# Designing a minibinder for a bacterial PadR regulator

How does a small helical protein hold a surface that is both charged and greasy? This site, on a bacterial PadR-type transcription regulator domain, sets arginines, lysines and glutamates beside tryptophan, leucine and proline. A binder must cover the nonpolar side chains while accommodating charges of both signs.

Target sequence: MTGREPDIGSLETEMNRGFLHILALALLEKDMYGYSMVKHIEGLGYRVEENTLYPLLRRLEKNGWITSKWDLSGDRPRKFYAVTAAGRALRAGLLEVWKNQNRILDEIRKENANVQ

Starting binder sequence: MSPEERARERRTVARIYERLREFGYSRKMLMKIIKQFGLEDPEEILKVLNQVKTDPKMARYVNNFVKRNQ

The predicted pose of the binder on its target:
């Protein structure tokens, strides 16, 4: 994005904060290493920094929505994450929020098309 | 930070020091553990140290690591 285009960076960051909760929980349909989550998200075209994702994962674990254990088999210890029952319930609720928000925006887009 | 969060953090830090004393770990060894595991939260540090006490695989890994290159 150039300096002559609207800079959505700070607003995108705010939107991403909430979305990343949904994204992390959705990815953990299967248990994953944290580094694999970063790579997967990047492969989907969504930029995420490790210093953003890992604090979020710690917060999710502290609240009981995910769990982790250390895998000591490699050169460095790696956290392996899994979603809990409470986390699956949260994921379902957040996906409904996203779905409703998307529906509302679609209704407005239909209204705007009809005004033309 | 809230008063409750500060109090919890102080208790966690106190437990970290208890574990260091119990295991005979120096401050330098603790810093090695923090760096190797990428720990930034006192509660995660304590969790790893508690696992040194309860999980033989974790105990072997950590003790071998901190005693290398002393």
């Amino acid at each position: 994005m150039t300096g002559r285009e609207p800079d959505i960076g700070s607003l995108e960051t705010e939107m991403n904060r909430g979305f990343l909760h949904i994204l992390a929980l959705a990815l953990l349909e299967k248990d994953m290493y944290g580094y694999s989550m970063v790579k997967h998200i990047e492969g989907l075209g969504y930029r995420v920094e490790e210093n953003t994702l890992y604090p979020l994962l710690r917060r999710l674990e502290k609240n009981g929505w995910i769990t982790s254990k250390w895998d000591l088999s490699g050169d460095r210890p790696r956290k392996f994450y899994a979603v809990t029952a409470a986390g699956r319930a949260l994921r379902a609720g957040l996906l409904e929020v996203w779905k409703n928000q998307n529906r509302i925006l679609d209704e407005i887009r239909k209204e705007n098309a009809n005004v033309q | 930070m809230s008063p409750e969060e500060r109090a919890r953090e102080r208790r966690t830090v106190a437990r970290i020091y208890e574990r260091l004393r119990e295991f005979g770990y120096s401050r330098k060894m603790l810093m090695k553990i923090i760096k190797q595991f990428g720990l930034e939260d006192p509660e995660e540090i304590l969790k790893v140290l508690n696992q040194v006490k309860t999980d033989p695989k974790m105990a072997r890994y950590v003790n071998n690591f901190v005693k290398r290159n002393q």

Nothing here is measured: every structure and outcome is a prediction. Each mutant is built on and compared with the incumbent, the best design so far. Replaced residues always belong to the binder, and their contact partners to the target.

## E9Y, Q36E and G38R

Problem: Glu9 and Gly38 make no lasting contact. Gln36, in helix 2, hydrogen-bonds to the backbone of target Asp75 and, through its own backbone, to Arg76, and rests on Pro77. Does this mutant bind more tightly than the starting design?

Solution: Yes, it is predicted to, and it becomes the incumbent. Tyr9 makes no contact, Glu36 loses the Asp75 bond, and Arg38 sits near the like-charged target Arg76. Binder Asp41 gains a salt bridge to target Arg58, which may offset those apparent costs.

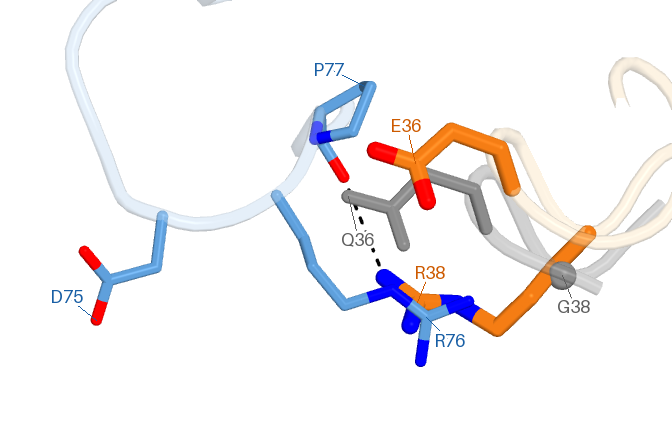
Q36E and G38R near target Asp75, Arg76 and Pro77, with old side chains gray, new ones orange and target residues blue. Dashes in these pictures mark polar contacts in a single prediction; some don't hold up in repeat predictions, and the text doesn't count them.

## E36R, R38G and D41S

Problem: Glu36 touches target Arg76 and Pro77. In the following loop, Arg38 lies near Arg76 and Asp41 pairs with Arg58 and Lys62. Do these replacements damage the interface?

Solution: Yes, predicted binding suffers. Arg36 restores the Asp75 bond but brings positive charge against Arg76, Gly38 only grazes Arg58, and Ser41 loses the salt bridges. Poorer charge matching is a plausible cause.

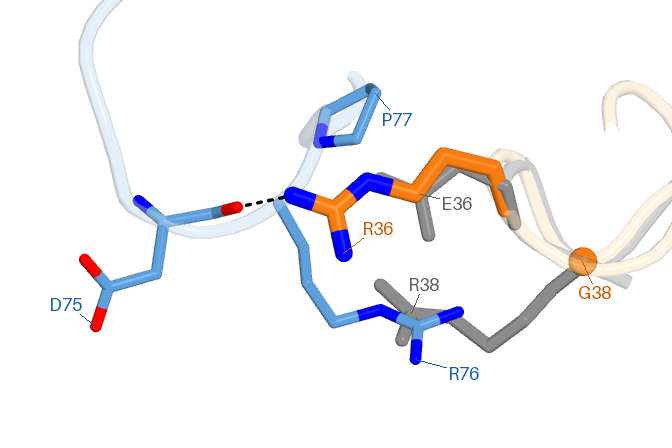
E36R and R38G near target Asp75, Arg76 and Pro77.

## E36Q, R38I, E44Q and Y61R

Problem: Glu36 and Arg38 flank target Arg76. Glu44, in helix 3, lies against Arg58 and pairs with Lys79, while Tyr61, in helix 4, covers Leu72 and Pro77. Is this mutant a weaker or stronger partner?

Solution: Much weaker, the prediction suggests, with no reliable binding arrangement. Removing acids and trading a ring for arginine probably suits this basic, partly nonpolar surface poorly.

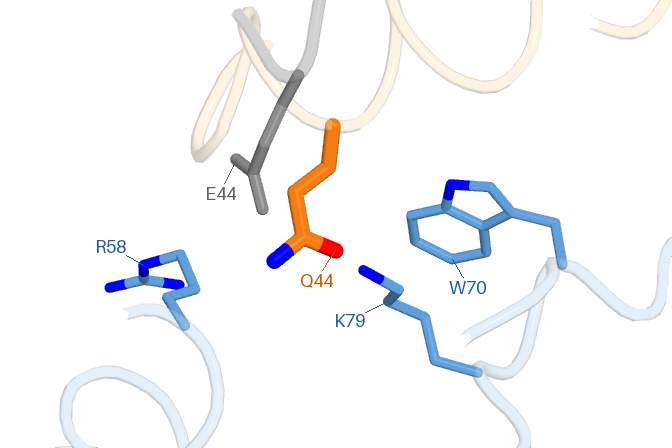
E44Q with target Arg58, Trp70 and Lys79.

## E36D, F37I, D41Q and M58I

Problem: Glu36 meets target Arg76 and Pro77, and Asp41 pairs with Arg58 and Lys62. Phe37 and Met58 both cover Trp70 and Leu72, with Phe37 also reaching Pro77. How would these replacements change the interaction?

Solution: They are predicted to weaken it greatly, leaving the binder's placement uncertain. Branched isoleucines may not reproduce the fit of a flat ring and a flexible methionine, and Gln41 cannot form salt bridges.

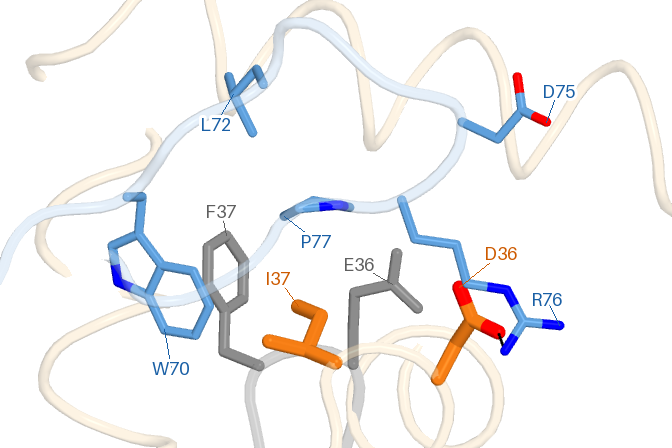
F37I and E36D near target Trp70, Leu72, Arg76 and Pro77.

## E40Q, N50D and Y61F

Problem: Glu40, in the loop, pairs with target Arg58, Asn50 has no lasting partner, and Tyr61 covers Leu72 and Pro77. Does this mutant bind more tightly than the incumbent?

Solution: Yes, more tightly in the model, so all three replacements carry forward. Gln40 rests on target Pro55 and Arg58, Phe61 extends its contacts to Asp75 and Arg76, and Asp50 makes none. Broader packing may outweigh the loss of salt bridges from binder positions 40 and 47, the latter to target Glu61.

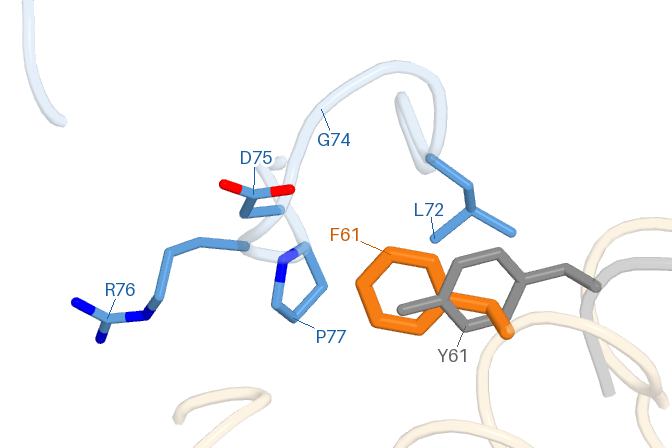
Y61F with target Leu72, Asp75, Arg76 and Pro77.

## E36Q, F37W, V48F and F61Q

Problem: Glu36 now forms a salt bridge with target Arg76. Phe37 and Val48 lie against Trp70, and Phe61 against the loop from Leu72 to Pro77. Do these replacements harm the interface?

Solution: Yes, binding is expected to suffer badly, and no convincing complex emerges. Larger rings may crowd Trp70, while the glutamines give up a charge and an aromatic face.

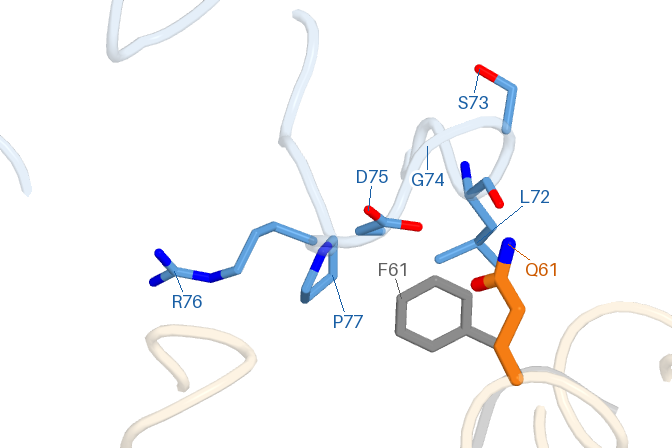
F61Q, overlaid on the incumbent's pose, with target Leu72, Asp75, Arg76 and Pro77.

## R6E, K28S and Q40E

Problem: Arg6 and Lys28, in helices 1 and 2, have no lasting target contacts. Gln40 touches target Pro55 and Arg58. Is this mutant a weaker or stronger partner?

Solution: Far weaker, by prediction. Glu40 regains its salt bridge to Arg58, but binder Asp41 loses its own, and binder Glu44 parts from target Lys79. The acids may compete, yet earlier incumbents carry Glu40 too, so the distant replacements may also matter.

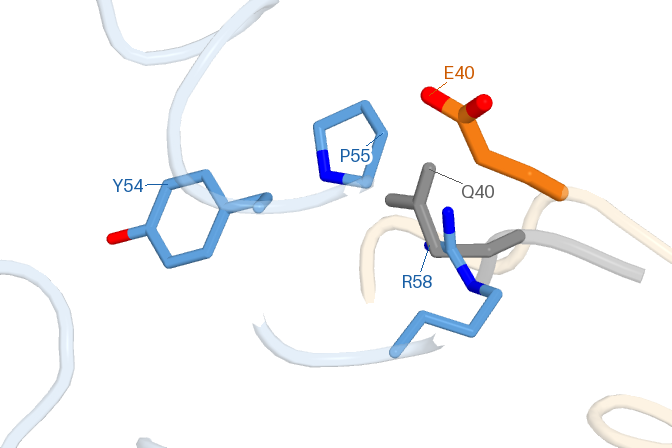
Q40E with target Tyr54, Pro55 and Arg58.

## R38I, Q40D and E44I

Problem: In the incumbent, Arg38 pairs with target Glu50 and rests on Tyr54, Gln40 touches Pro55 and Arg58, and Glu44 bridges Arg58 and Lys79. How would these replacements affect the interaction?

Solution: They would sharply weaken it, according to a prediction that cannot settle on a pose. Isoleucine cannot pair with charges, which probably costs the binder at both 38 and 44.

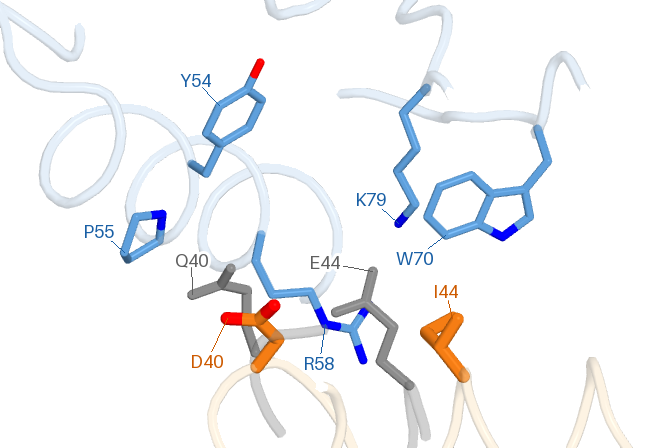
Q40D and E44I, overlaid on the incumbent's pose, near target Pro55, Arg58 and Lys79.

## F37Y, E43D and V48A

Problem: Phe37 covers target Trp70 and Pro77, Glu43 only brushes Arg58 and Lys62, and Val48 touches Trp70. Does this mutant bind more tightly?

Solution: No, far less tightly in the model, and its position is doubtful. An added hydroxyl and a smaller side chain may together spoil the nonpolar fit around Trp70.

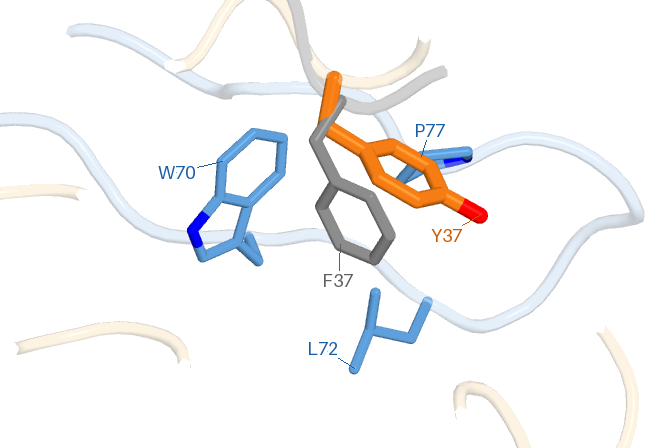
F37Y, overlaid on the incumbent's pose, with target Trp70, Leu72 and Pro77.

## E36D, F37I and R38M

Problem: Glu36 pairs with target Arg76, Phe37 covers Trp70 and Pro77, and Arg38 meets Glu50 and Tyr54. Is the interface damaged?

Solution: Yes, predicted binding falls steeply, with no dependable pose. Aspartate has less reach, isoleucine lacks a ring and methionine lacks a charge, and any of these could be responsible.

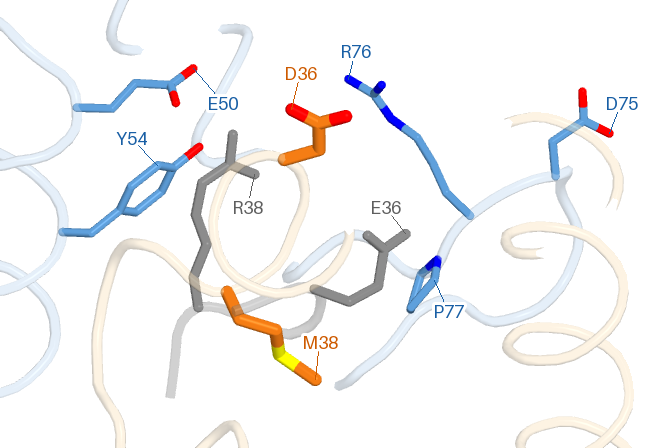
R38M and E36D near target Glu50, Tyr54 and Arg76.

## E36Q, F37Y, Q40R and D41E

Problem: Glu36 pairs with target Arg76, Phe37 covers Trp70 and Pro77, and Gln40 and Asp41 both meet Arg58. Is this mutant a weaker or stronger partner?

Solution: Much weaker, it appears from the model, which cannot place it reliably. Arg40 might repel target Arg58, while Gln36 forfeits a salt bridge.

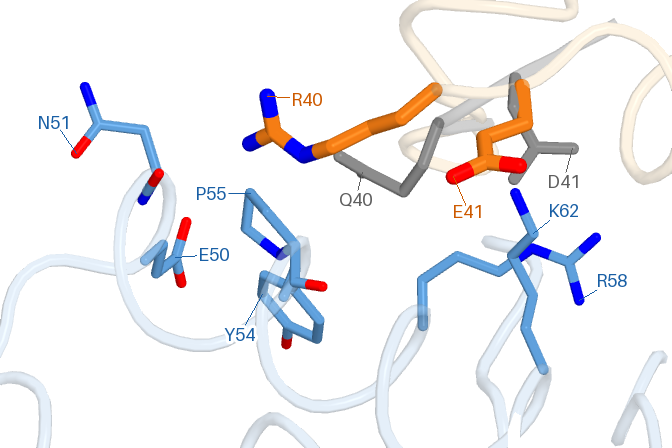
Q40R and D41E, overlaid on the incumbent's pose, near target Pro55, Arg58 and Lys62.

## R38I, E44Y, K57Y and F61V

Problem: Arg38 pairs with target Glu50, and Glu44 with Arg58 and Lys79. Lys57 skims Leu72, and Phe61 covers the loop around it. How would these replacements alter the interaction?

Solution: A large weakening is predicted, and the pose is uncertain. The salt bridges from 38 and 44 become impossible, and valine is probably too small to span the loop.

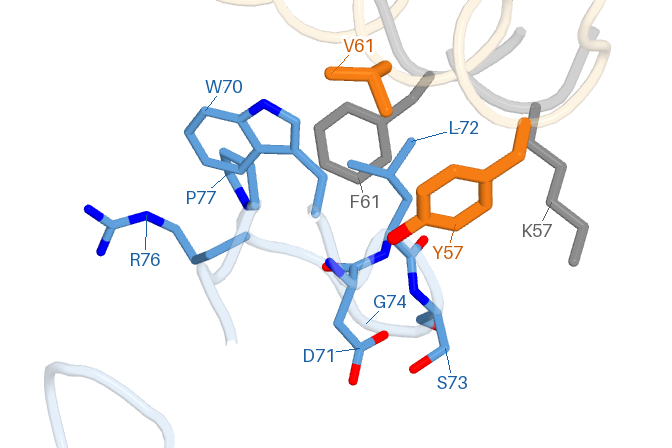
F61V and K57Y, overlaid on the incumbent's pose, near target Leu72, Arg76 and Pro77.

## E36R, Q40E and E43K

Problem: Glu36 pairs with target Arg76, Gln40 touches Pro55 and Arg58, and Glu43 sits at the fringe of Arg58 and Lys62. Does this mutant bind more tightly?

Solution: No, it is expected to bind far less tightly, and no trustworthy complex forms. The new positive charges would face basic target residues, so repulsion is a reasonable guess.

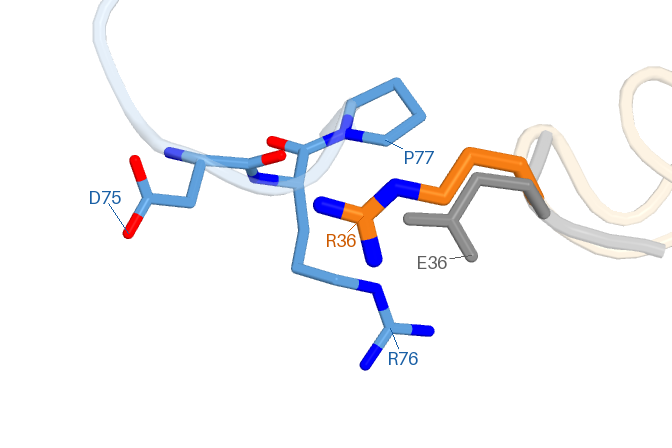
E36R, overlaid on the incumbent's pose, with target Asp75, Arg76 and Pro77.

## F37M, L39G and E44H

Problem: Phe37 and the loop's Leu39 both press on target Trp70, while Glu44 bridges Arg58 and Lys79. Do these replacements damage the interface?

Solution: Yes, severely in the prediction, which leaves the arrangement unresolved. Glycine removes a side chain from Trp70 and may loosen the loop, and histidine offers no negative charge.

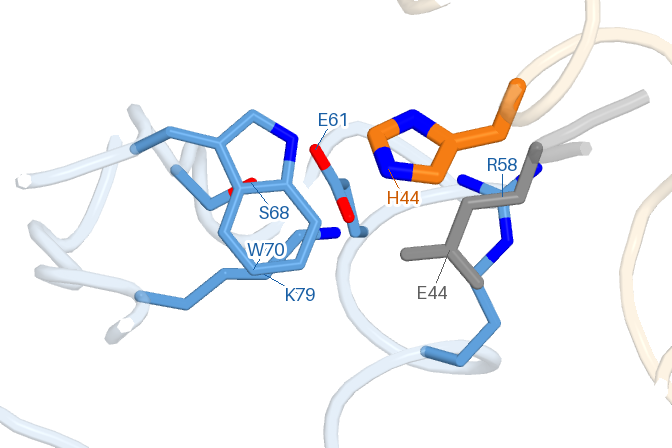
E44H, overlaid on the incumbent's pose, near target Arg58, Trp70 and Lys79.

## L39V, E44K and K57Y

Problem: Leu39 touches target Trp70, Glu44 pairs with Arg58 and Lys79, and Lys57 grazes Leu72. Is this mutant a weaker or stronger partner?

Solution: Far weaker, as computed, and without a credible pose. Lys44 probably turns attraction into repulsion, and valine may fall short of Trp70.

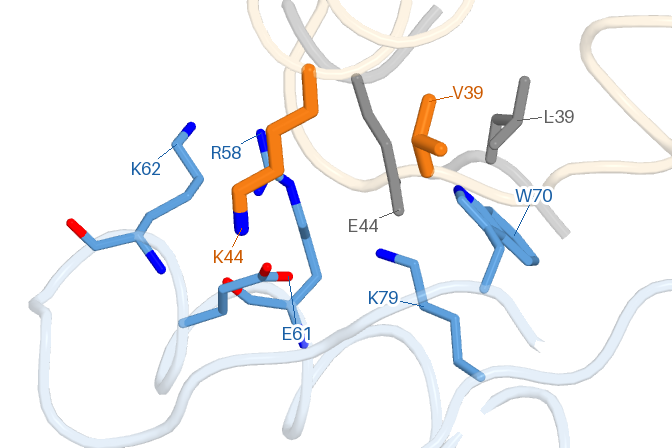
E44K and L39V, overlaid on the incumbent's pose, near target Arg58, Trp70 and Lys79.

## Y9D, M29I, I45T and Q51E

Problem: Tyr9, Met29 and Ile45 make no lasting target contact, and Gln51, in helix 3, just brushes target Trp70. How would these replacements change the interaction?

Solution: They are predicted to strengthen it, and the mutant becomes the incumbent. The new side chains add no contacts, but binder Glu43 gains a salt bridge to target Arg58. A subtle repositioning or the extra negative charge may help, though the contacts do not single out a replacement.

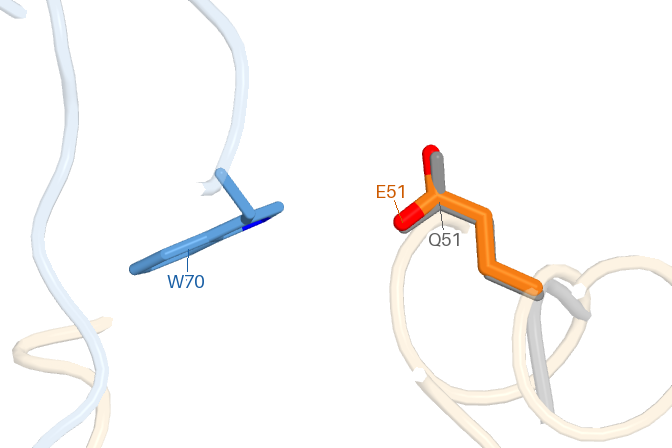
Q51E beside target Trp70.

## L39I, E44R and E51D

Problem: Leu39 rests on target Trp70, Glu51 skims it, and Glu44 bridges Arg58 and Lys79. Does this mutant bind more tightly?

Solution: No, predicted binding is far looser, and the pose is unreliable. As with lysine, a positive charge at 44 probably conflicts with its basic neighbours on the target.

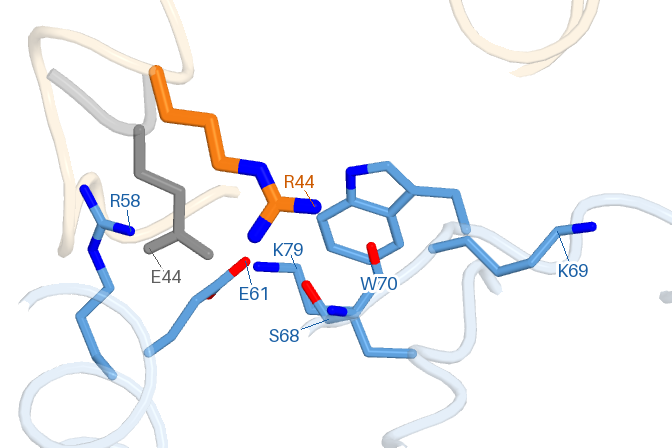
E44R, overlaid on the incumbent's pose, near target Arg58, Glu61 and Lys79.

## What this target wants

The best design is the Y9D, M29I, I45T and Q51E mutant, which also inherits Q36E, G38R, E40Q, N50D and Y61F. It is predicted to bind far better than the starting design, with a confidently modelled interface.

Final binder sequence: MSPEERARDRRTVARIYERLREFGYSRKILMKIIKEFRLQDPEETLKVLDEVKTDPKMARFVNNFVKRNQ

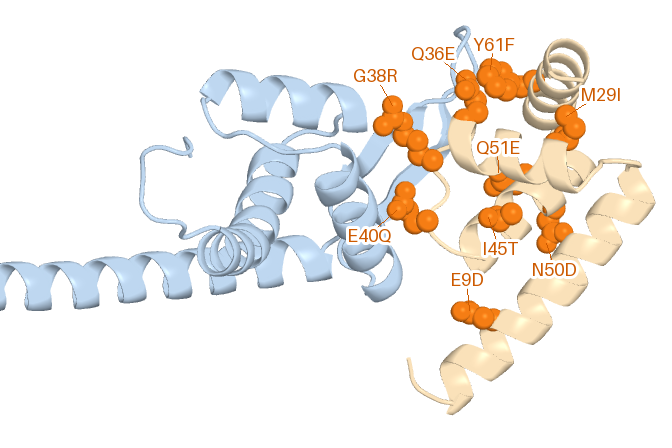
The final complex, with the target pale blue, the binder pale orange and side chains that differ from the start as orange spheres.

The predictions favor a closely fitted nonpolar cluster. Binder Phe37, Leu39, Val48 and Met58 surround target Trp70, and binder Phe61 covers the loop from target Leu72 to Pro77.

Around that cluster, they favor matched charges: binder Glu36 for target Arg76, binder Asp41, Glu43 and Glu44 for target Arg58, and Glu44 again for target Lys79. Binder Arg38 supplies a positive partner for target Glu50, while neutral binder Gln40 lies on target Tyr54, Pro55 and Arg58.

They argue against resizing the nonpolar side chains around target Trp70, losing the ring at binder position 61, removing the acid at 44, or placing positive charge at 36, 40, 43 or 44. Every mutant combines several replacements, so these preferences are inferences from recurring patterns.